# A minibinder against translation initiation factor 2 subunit beta

The target is translation initiation factor 2 subunit beta from Methanothermobacter thermautotrophicus.

Target sequence: MDDYEKLLERAIDQLPPEVFETKRFEVPKAYSVIQGNRTFIQNFREVADALNRDPQHLLKFLLRELGTAGNLEGGRAILQGKFTHFLINERIEDYVNKFVICHECNRPDTRIIREGRISLLKCEACGAKAPLKNV

Starting binder: GKSLKELAEIVLEAIEKFLSEGKAPSPRAKQVAENLQRALRKAVKEGDKEAALEAILRFIFFALAKQGRVPGSSSPTPKELAKRLLSYFN

Backbone model:
């Protein structure tokens, strides 16, 4: 180990071990059904809440990615068109990678903030601020 | 118990080595480390133990993530941990 790594290990050793007992973050799974020419994401509010994100922001992203229209109703999302469970969850994983995960420390402890006209992903774990594209 | 002052000194030296040896993989990573160095120095100078511990924990989690050693977590944050751990240090 080089000098930096030795210092880092010394610092870790002075912390109680429960500091490092963390759960692996899991992307929440959406459950959807197709009825006619519409797709209902039944637990949409729960997915947004698990990500600590505004459901309207998540919905706007999904509508853009799927090229369709939709709205929120009673904790669920209603999409125009027939979209598979697999496709919806694939797009939710894309959302998480783009709008939730901090690319400096890989923690999901982030918020979307505005500074002027620019949206930023602010990490509450490491403090990084990275620009975000608008949804 | 361990001394918070001693831990802060170790972490300040670690941040200095991280920066001087070019270990930051990107300009954003370098900026994160520089901001944490500044925050920790300020907290130590002002005797703000909670802020010092928060900055220490932020750097350690950041550094471990750069080494691929700690998976992502939604809780607890360094801010929450600092409040819980104040009594653990002198």
């Amino acid at each position: 180990m080089d000098d930096y790594e030795k210092l880092l290990e010394r610092a870790i050793d002075q912390l109680p071990p429960e500091v490092f007992e963390t759960k692996r973050f899991e992307v929440p799974k959406a459950y959807s059904v197709i009825q006619g020419n519409r797709t209902f994401i039944q637990n949409f509010r729960e997915v947004a809440d698990a990500l600590n994100r505004d459901p309207q922001h998540l919905l706007k992203f999904l509508l853009r990615e799927l090229g369709t229209a939709g709205n929120l109703e009673g904790g669920r999302a209603i999409l125009q068109g027939k979209f598979t469970h697999f496709l919806i969850n694939e797009r939710i994983e894309d959302y998480v990678n783009k709008f939730v995960i901090c690319h400096e420390c890989n923690r999901p402890d982030t918020r979307i903030i505005r500074e002027g006209r620019i949206s930023l992903l602010k990490c509450e774990a490491c403090g990084a601020k990275a620009p975000l594209k608008n949804v | 118990g361990k001394s918070l002052k001693e831990l802060a000194e170790i972490v300040l030296e670690a941040i200095e080595k991280f920066l001087s040896e070019g270990k930051a993989p990107s300009p954003r990573a370098k900026q994160v480390a520089e901001n944490l160095q500044r925050a920790l120095r300020k907290a130590v100078k002002e005797g703000d133990k909670e802020a010092a511990l928060e900055a220490i924990l932020r750097f350690i989690f950041f550094a471990l993530a750069k080494q691929g050693r700690v998976p992502g977590s939604s809780s607890p944050t360094p801010k929450e941990l600092a409040k819980r751990l104040l009594s653990y240090f002198n």

All structures and all shifts in binding described here are computed predictions, untested by experiment.

## The binder's long loop and N-terminus

Round 1 combines R58F, in the binder's helix 3, with P71K and S73T, in the long loop that follows it. Computed binding is about the same as for the parent, the best design so far. F58 gives up arginine's hydrogen bonds to the backbone of target E124 and A125 and lies against target E124, A125 and C126, perhaps an even trade. K71 only grazes the target, as proline does, and T73 keeps serine's contact with target T22. The starting design remains the parent.

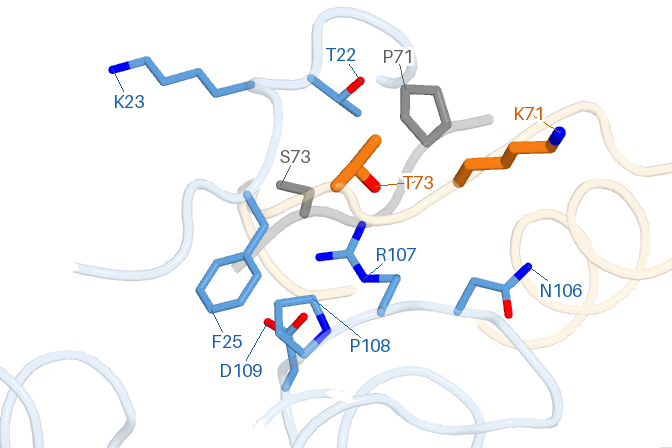
S73T and P71K near target T22, N106 and R107, with old side chains in gray, new ones in orange and target residues in blue. Only one of the repeated predictions is pictured each time, with dashes for its possible hydrogen bonds; the description keeps to bonds found in a majority of the models.

Round 2 makes the loop edit S74E, which is predicted to be neutral. Serine hardly reaches target P108 and D109, whereas glutamate rests against target K23 and forms a hydrogen bond from its backbone to target R107. Binder R58 meanwhile loses its hold on target A125, which may offset the gain. The edit is not kept.

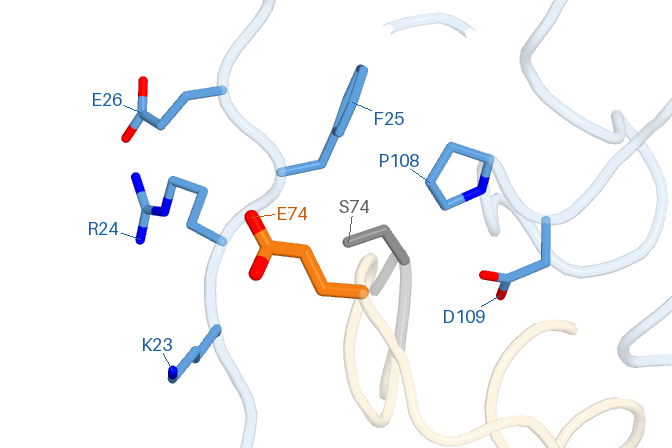
S74E with target K23, F25, P108 and D109.

Round 3 places K2V at the binder's N-terminus, and computed binding holds steady. Valine contacts target Q14 and makes a backbone hydrogen bond to it, where lysine only brushes it. This extra contact seems to count for little, and the parent stands.

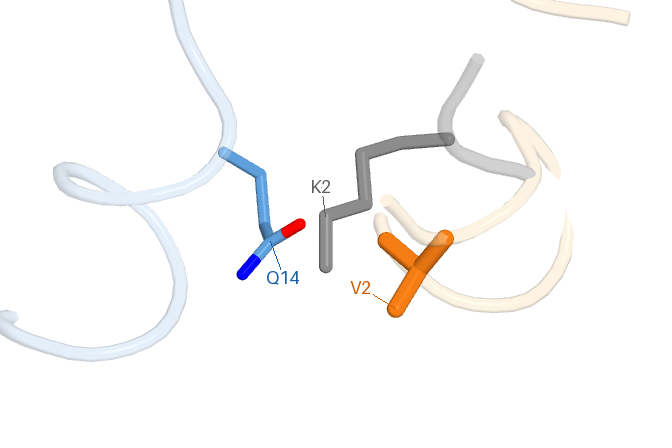
K2V beside target Q14.

## Helices 2 to 4 together with the loop

Round 4 joins V32T, in helix 2, to R58F and S74E. Computed binding goes down. F58 spreads over target E124 through G127 and E74 forms a salt bridge with target K23, but T32 nearly loses valine's contacts with target C126 and A128. That looser fit may contribute, although the round cannot separate threonine itself from the combination. All three edits are dropped.

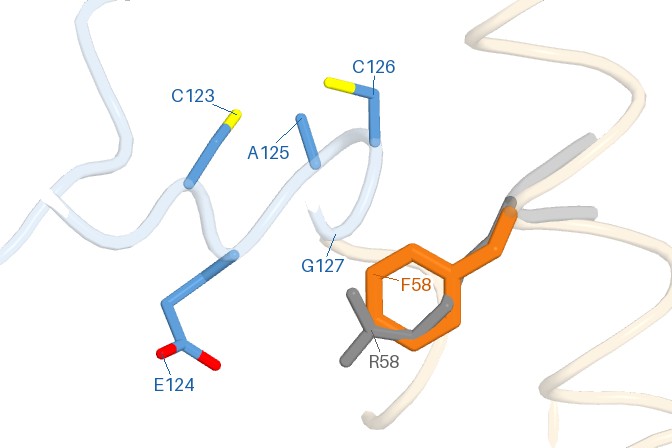
R58F with target residues C123 through G127.

Round 5 brings together R28V in helix 2, S73T and S74E in the loop, and L85Y in helix 4. The set is predicted to be slightly beneficial. V28 keeps arginine's contact with target E104 but not with target A130. T73 adds a hydrogen bond to target R107, and E74 lies against target F25. The larger ring of Y85 extends leucine's contact with target P16 to target E18 and V19. No single edit can take the credit, and all four pass into the new parent.

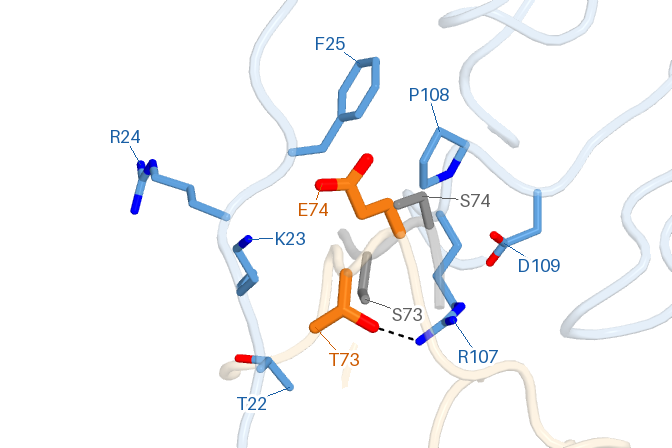
S73T and S74E with target T22, F25 and R107.

Round 6 tries I60V in helix 3, T73A in the loop, and Y85L and Y88F in helix 4, leaving computed binding essentially unchanged. V60 stays on target F20 and exchanges target A11 for L15. A73 loses the hydrogen bond to target R107, L85 loses target V19, and F88 loses target L15. New contacts elsewhere, including binder L57 with target V19, may compensate. None of these edits is retained.

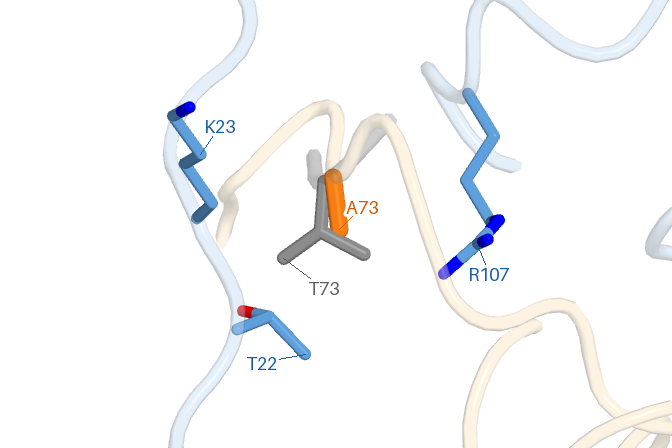
T73A with target T22, K23 and R107.

## The loop against target F25 and N106

Round 7 introduces V32T and K42E in helix 2 and G72I in the loop, and computed binding goes up. The parent's glycine only skims the target. I72 makes a backbone-to-backbone hydrogen bond with target F25 and sets its branched hydrocarbon against target F25 and I101, a natural match for these nonpolar side chains. T32 this time keeps valine's contacts with target C126 and A128, and position 42 has no lasting target contact in either form. G72I is the likeliest contributor, though it is not isolated here. All three edits carry forward.

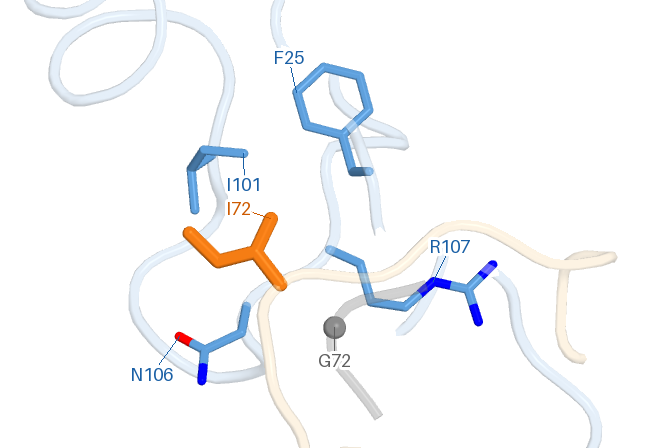
G72I with target F25, I101, N106 and R107.

Round 8 removes a loop side chain with S75G, which is predicted to be beneficial. Serine's contact with target T22 and its side-chain hydrogen bond to target R107 disappear, while the backbone bond to that arginine survives. The gains lie next door: binder T73 pairs its backbone with that of target N106, and binder E74 reaches target P108. Glycine allows backbone angles that other residues disfavor, so it may let its neighbors settle more closely. G75 joins the parent.

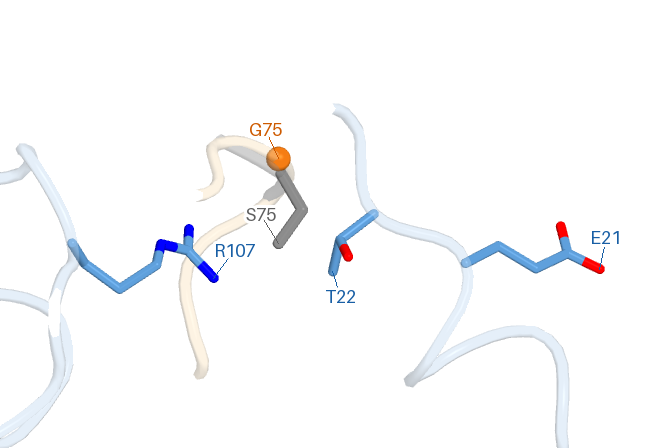
S75G with target E21, T22 and R107.

Round 9 applies V28R in helix 2 with P71K and E74S in the loop. Computed binding goes down sharply. Position 28 touches target E104 and A130 either way, and position 71 still only grazes target N106. S74 retains the backbone bond to target K23 and the contact with target F25, but loses glutamate's packing against target K23 and P108. That loss may matter in this version of the loop, although serine and glutamate are about equal in round 2. The contacts do not explain the size of the fall, and the set is discarded.

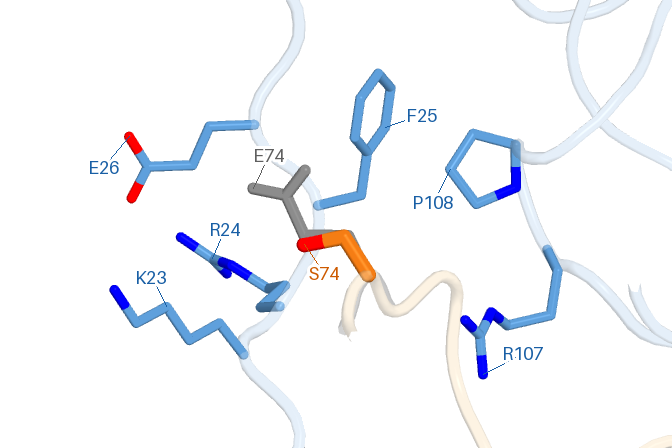
E74S with target K23, F25 and P108.

Round 10 makes the single reversion I72G, predicted to be slightly deleterious. Glycine loses the nonpolar contacts with target F25 and I101, along with the backbone bond to target F25, and bonds to target T22 instead. This supports a contribution from isoleucine in round 7. The penalty may be small because the loop finds substitute contacts, such as binder P71 against target F20. I72 stays.

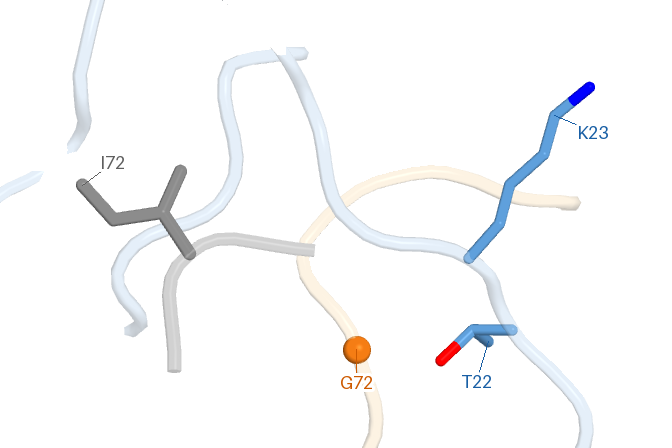
I72G near target T22 and K23, with the old binder laid onto the new pose.

Round 11 enlarges the next loop residue with T73Y, and computed binding goes up slightly. Tyrosine preserves threonine's contact with target T22 and its backbone pairing with target N106. It leaves target K23 and lies against target N106 and R107. An aromatic ring offers a broad face to amide and arginine side chains, which may account for the modest gain. This design becomes the parent.

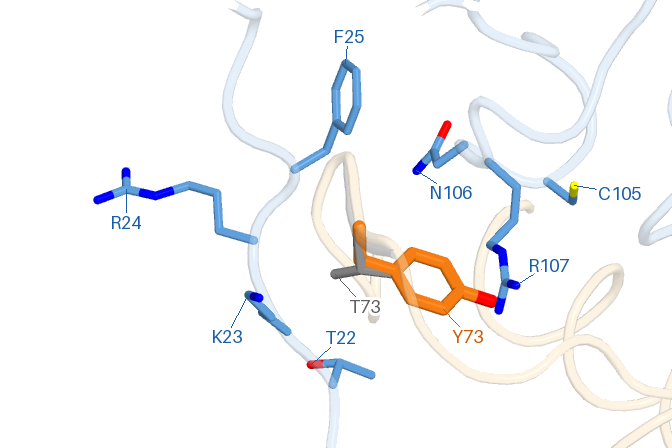
T73Y with target T22, K23, N106 and R107.

Round 12 changes the same position with Y73P, and the edit is predicted to be deleterious. Proline still touches target T22 and R107 but loses both the packing and the backbone pairing with target N106. It has no amide hydrogen and restricts the chain's shape, which could also explain the nearby losses: binder V70 no longer bonds to target N106, and binder I72 leaves target I101. Tyrosine is retained.

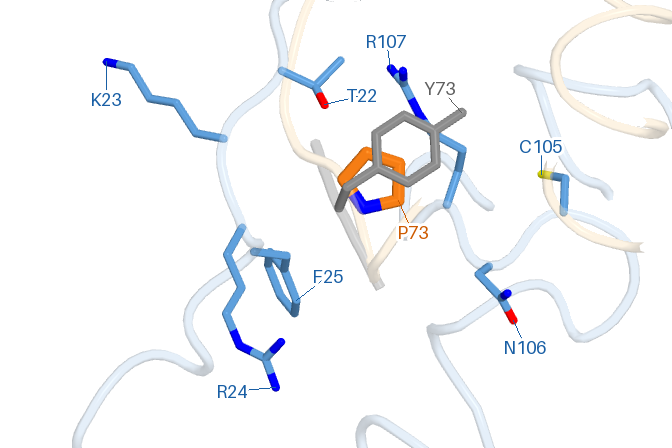
Y73P with target T22, N106 and R107.

## Helix 1 against the target's N-terminal helix

Round 13 puts L7W and I10W into binder helix 1, with P71S in the loop. Computed binding goes down. W7 keeps leucine's contacts with target A11 and L15, adds target Q14 and hydrogen-bonds to the backbone of target A11. W10 keeps target R10 but trades target L7 and A11 for Q14. S71 loses proline's backbone bond to target N106.

Farther away, binder T32, L57 and R58 each lose an interaction with the target. The bulky rings may shift how the helices sit, but the loop edit could also be responsible. The parent is unchanged.

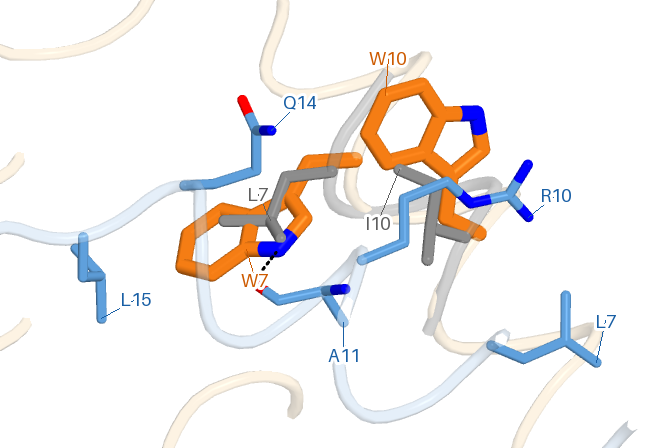
Binder edits L7W and I10W with target L7, R10, A11, Q14 and L15.

Round 14 makes E21Y, toward the end of helix 1, and is predicted to be neutral. Glutamate sits close to the like-charged target D2. Tyrosine removes that pairing, hydrogen-bonds to target D3 and touches target Y4. The local chemistry looks better, but binder R58 loses its bond to the backbone of target E124, and the effects may cancel. E21 remains.

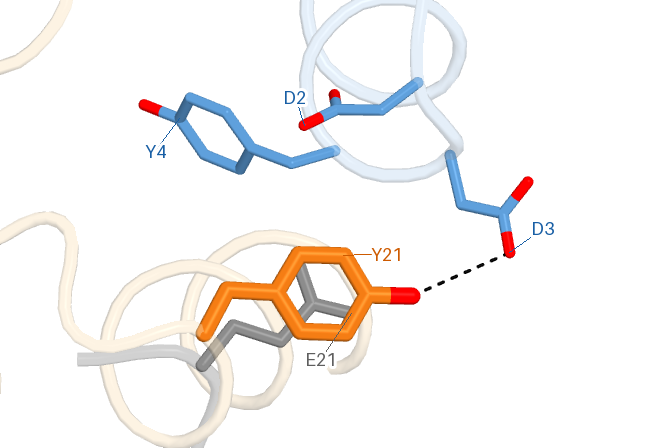
E21Y with target D2, D3 and Y4.

## The loop beside target K23

Round 15 shrinks three consecutive loop residues through I72G, Y73S and E74S, a combination predicted to be deleterious. The small residues form hydrogen bonds with target K23, F25 and R107. However, G72 gives up the packing against target F25 and I101, S73 that against target T22, N106 and R107, and S74 that against target K23 and P108. Hydrogen bonds alone apparently do not replace the fit of the larger side chains, so the parent keeps all three.

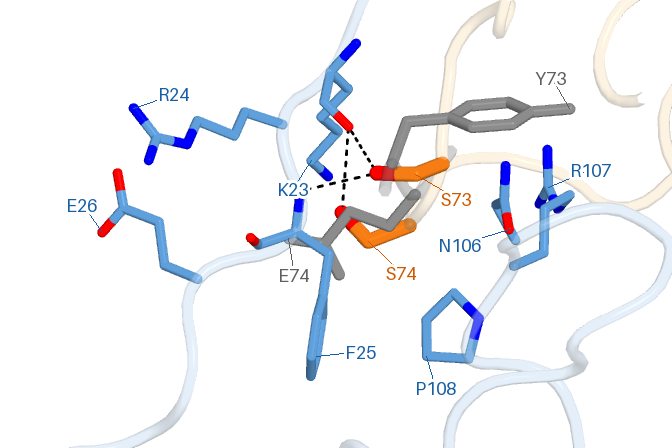
Y73S and E74S with target K23, F25, N106, R107 and P108.

Round 16 reverses a loop charge with E74R, and computed binding goes down. Arginine keeps the backbone bond to target K23 and the contact with target F25 but, like serine, loses the packing against target K23 and P108. A positive side chain is plausibly less welcome beside that lysine than a negative one, even though the parent shows no salt bridge there. Glutamate stays.

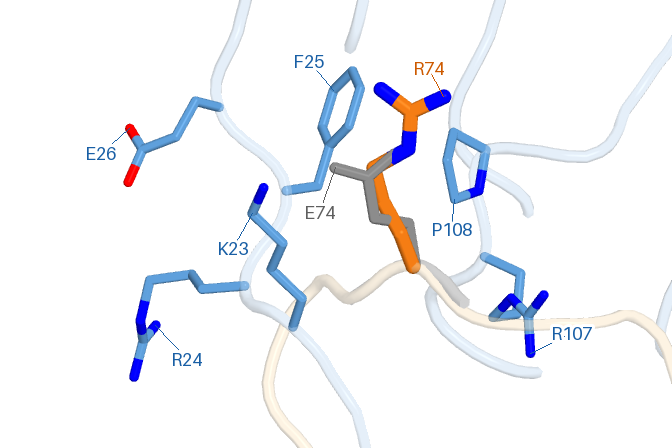
E74R with target K23, F25, R107 and P108.

## Helix 3 at target E104 and L15

Round 17 tests K66H in helix 3, which is predicted to be neutral. Lysine forms a salt bridge with target E104 and a hydrogen bond to the backbone of target H103. Histidine stays against target E104 and hydrogen-bonds to both its side chain and its backbone. One polar arrangement seems to serve about as well as the other, and K66 is kept.

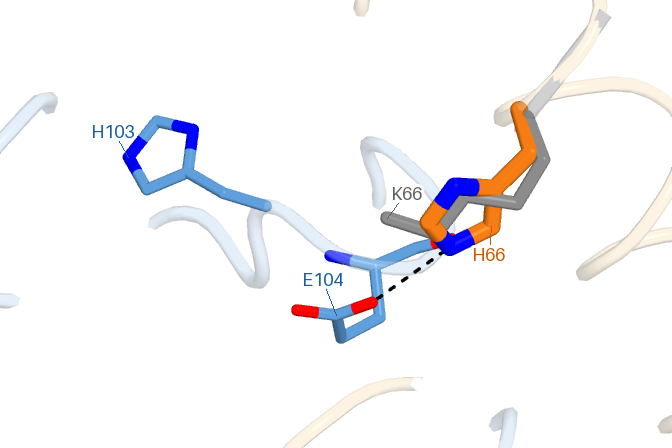
K66H with target H103 and E104.

Round 18 makes L57W in the same helix, with no clear change in computed binding. Tryptophan extends leucine's contact with target L15 to target P16 and V19. Meanwhile binder L7 loses target L15 and binder F61 loses target F20, so the larger ring may mainly redistribute the nonpolar packing. The edit is not carried forward.

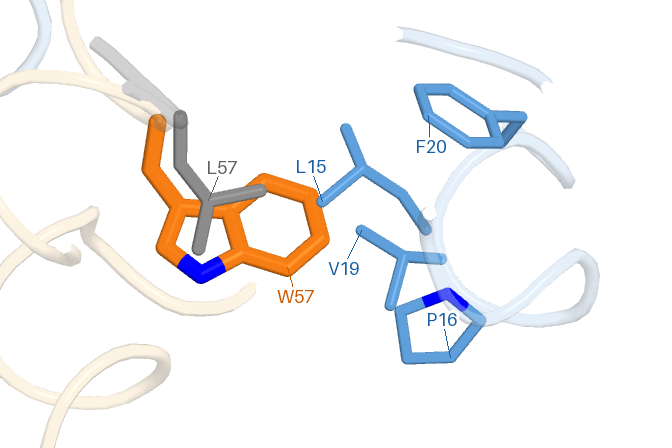
L57W with target L15, P16, V19 and F20.

## The interface as a whole

The best design overall is the one from round 11, whose computed binding is far above that of the start and whose interface is predicted with confidence. Relative to the starting binder, it carries R28V, V32T, K42E, G72I, S73Y, S74E, S75G and L85Y.

Final binder: GKSLKELAEIVLEAIEKFLSEGKAPSPVAKQTAENLQRALREAVKEGDKEAALEAILRFIFFALAKQGRVPIYEGPTPKELAKRYLSYFN

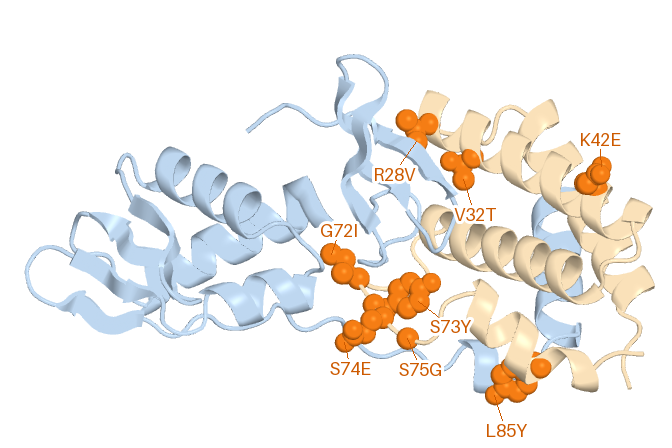
The final complex, with the target in pale blue, the binder in pale orange and side chains that differ from the start as orange spheres.

The predictions favor a binder that combines a broad nonpolar face with a closely fitted loop. Binder L7, I10, A14, F18, F59 and A63 cover the target's N-terminal helix, while binder L57, I60, F61, L64, Y85, Y88 and F89 cover target L15, P16, V19 and F20. Binder V28, T32 and R58 meet the target's E124 to A130 segment. Salt bridges join binder K23, K66 and R69 to target D2, E104 and E9, respectively. Many of these positions are never varied alone, so their roles rest on the modelled contacts.

The clearest predicted preferences lie in the binder's loop. Position 72 favors a branched nonpolar side chain against target F25 and I101. Position 73 modestly favors tyrosine, with its backbone free to pair with target N106. In this loop, position 74 favors glutamate beside target K23, and position 75 favors glycine over serine.

The predictions argue against proline at 73, arginine at 74, and reducing positions 72 to 74 to small residues. Less certainly, they disfavor paired tryptophans at binder positions 7 and 10. Added contacts at binder positions 2, 21 and 57 bring no computed gain, so a new contact is best judged alongside what the rest of the interface keeps or loses.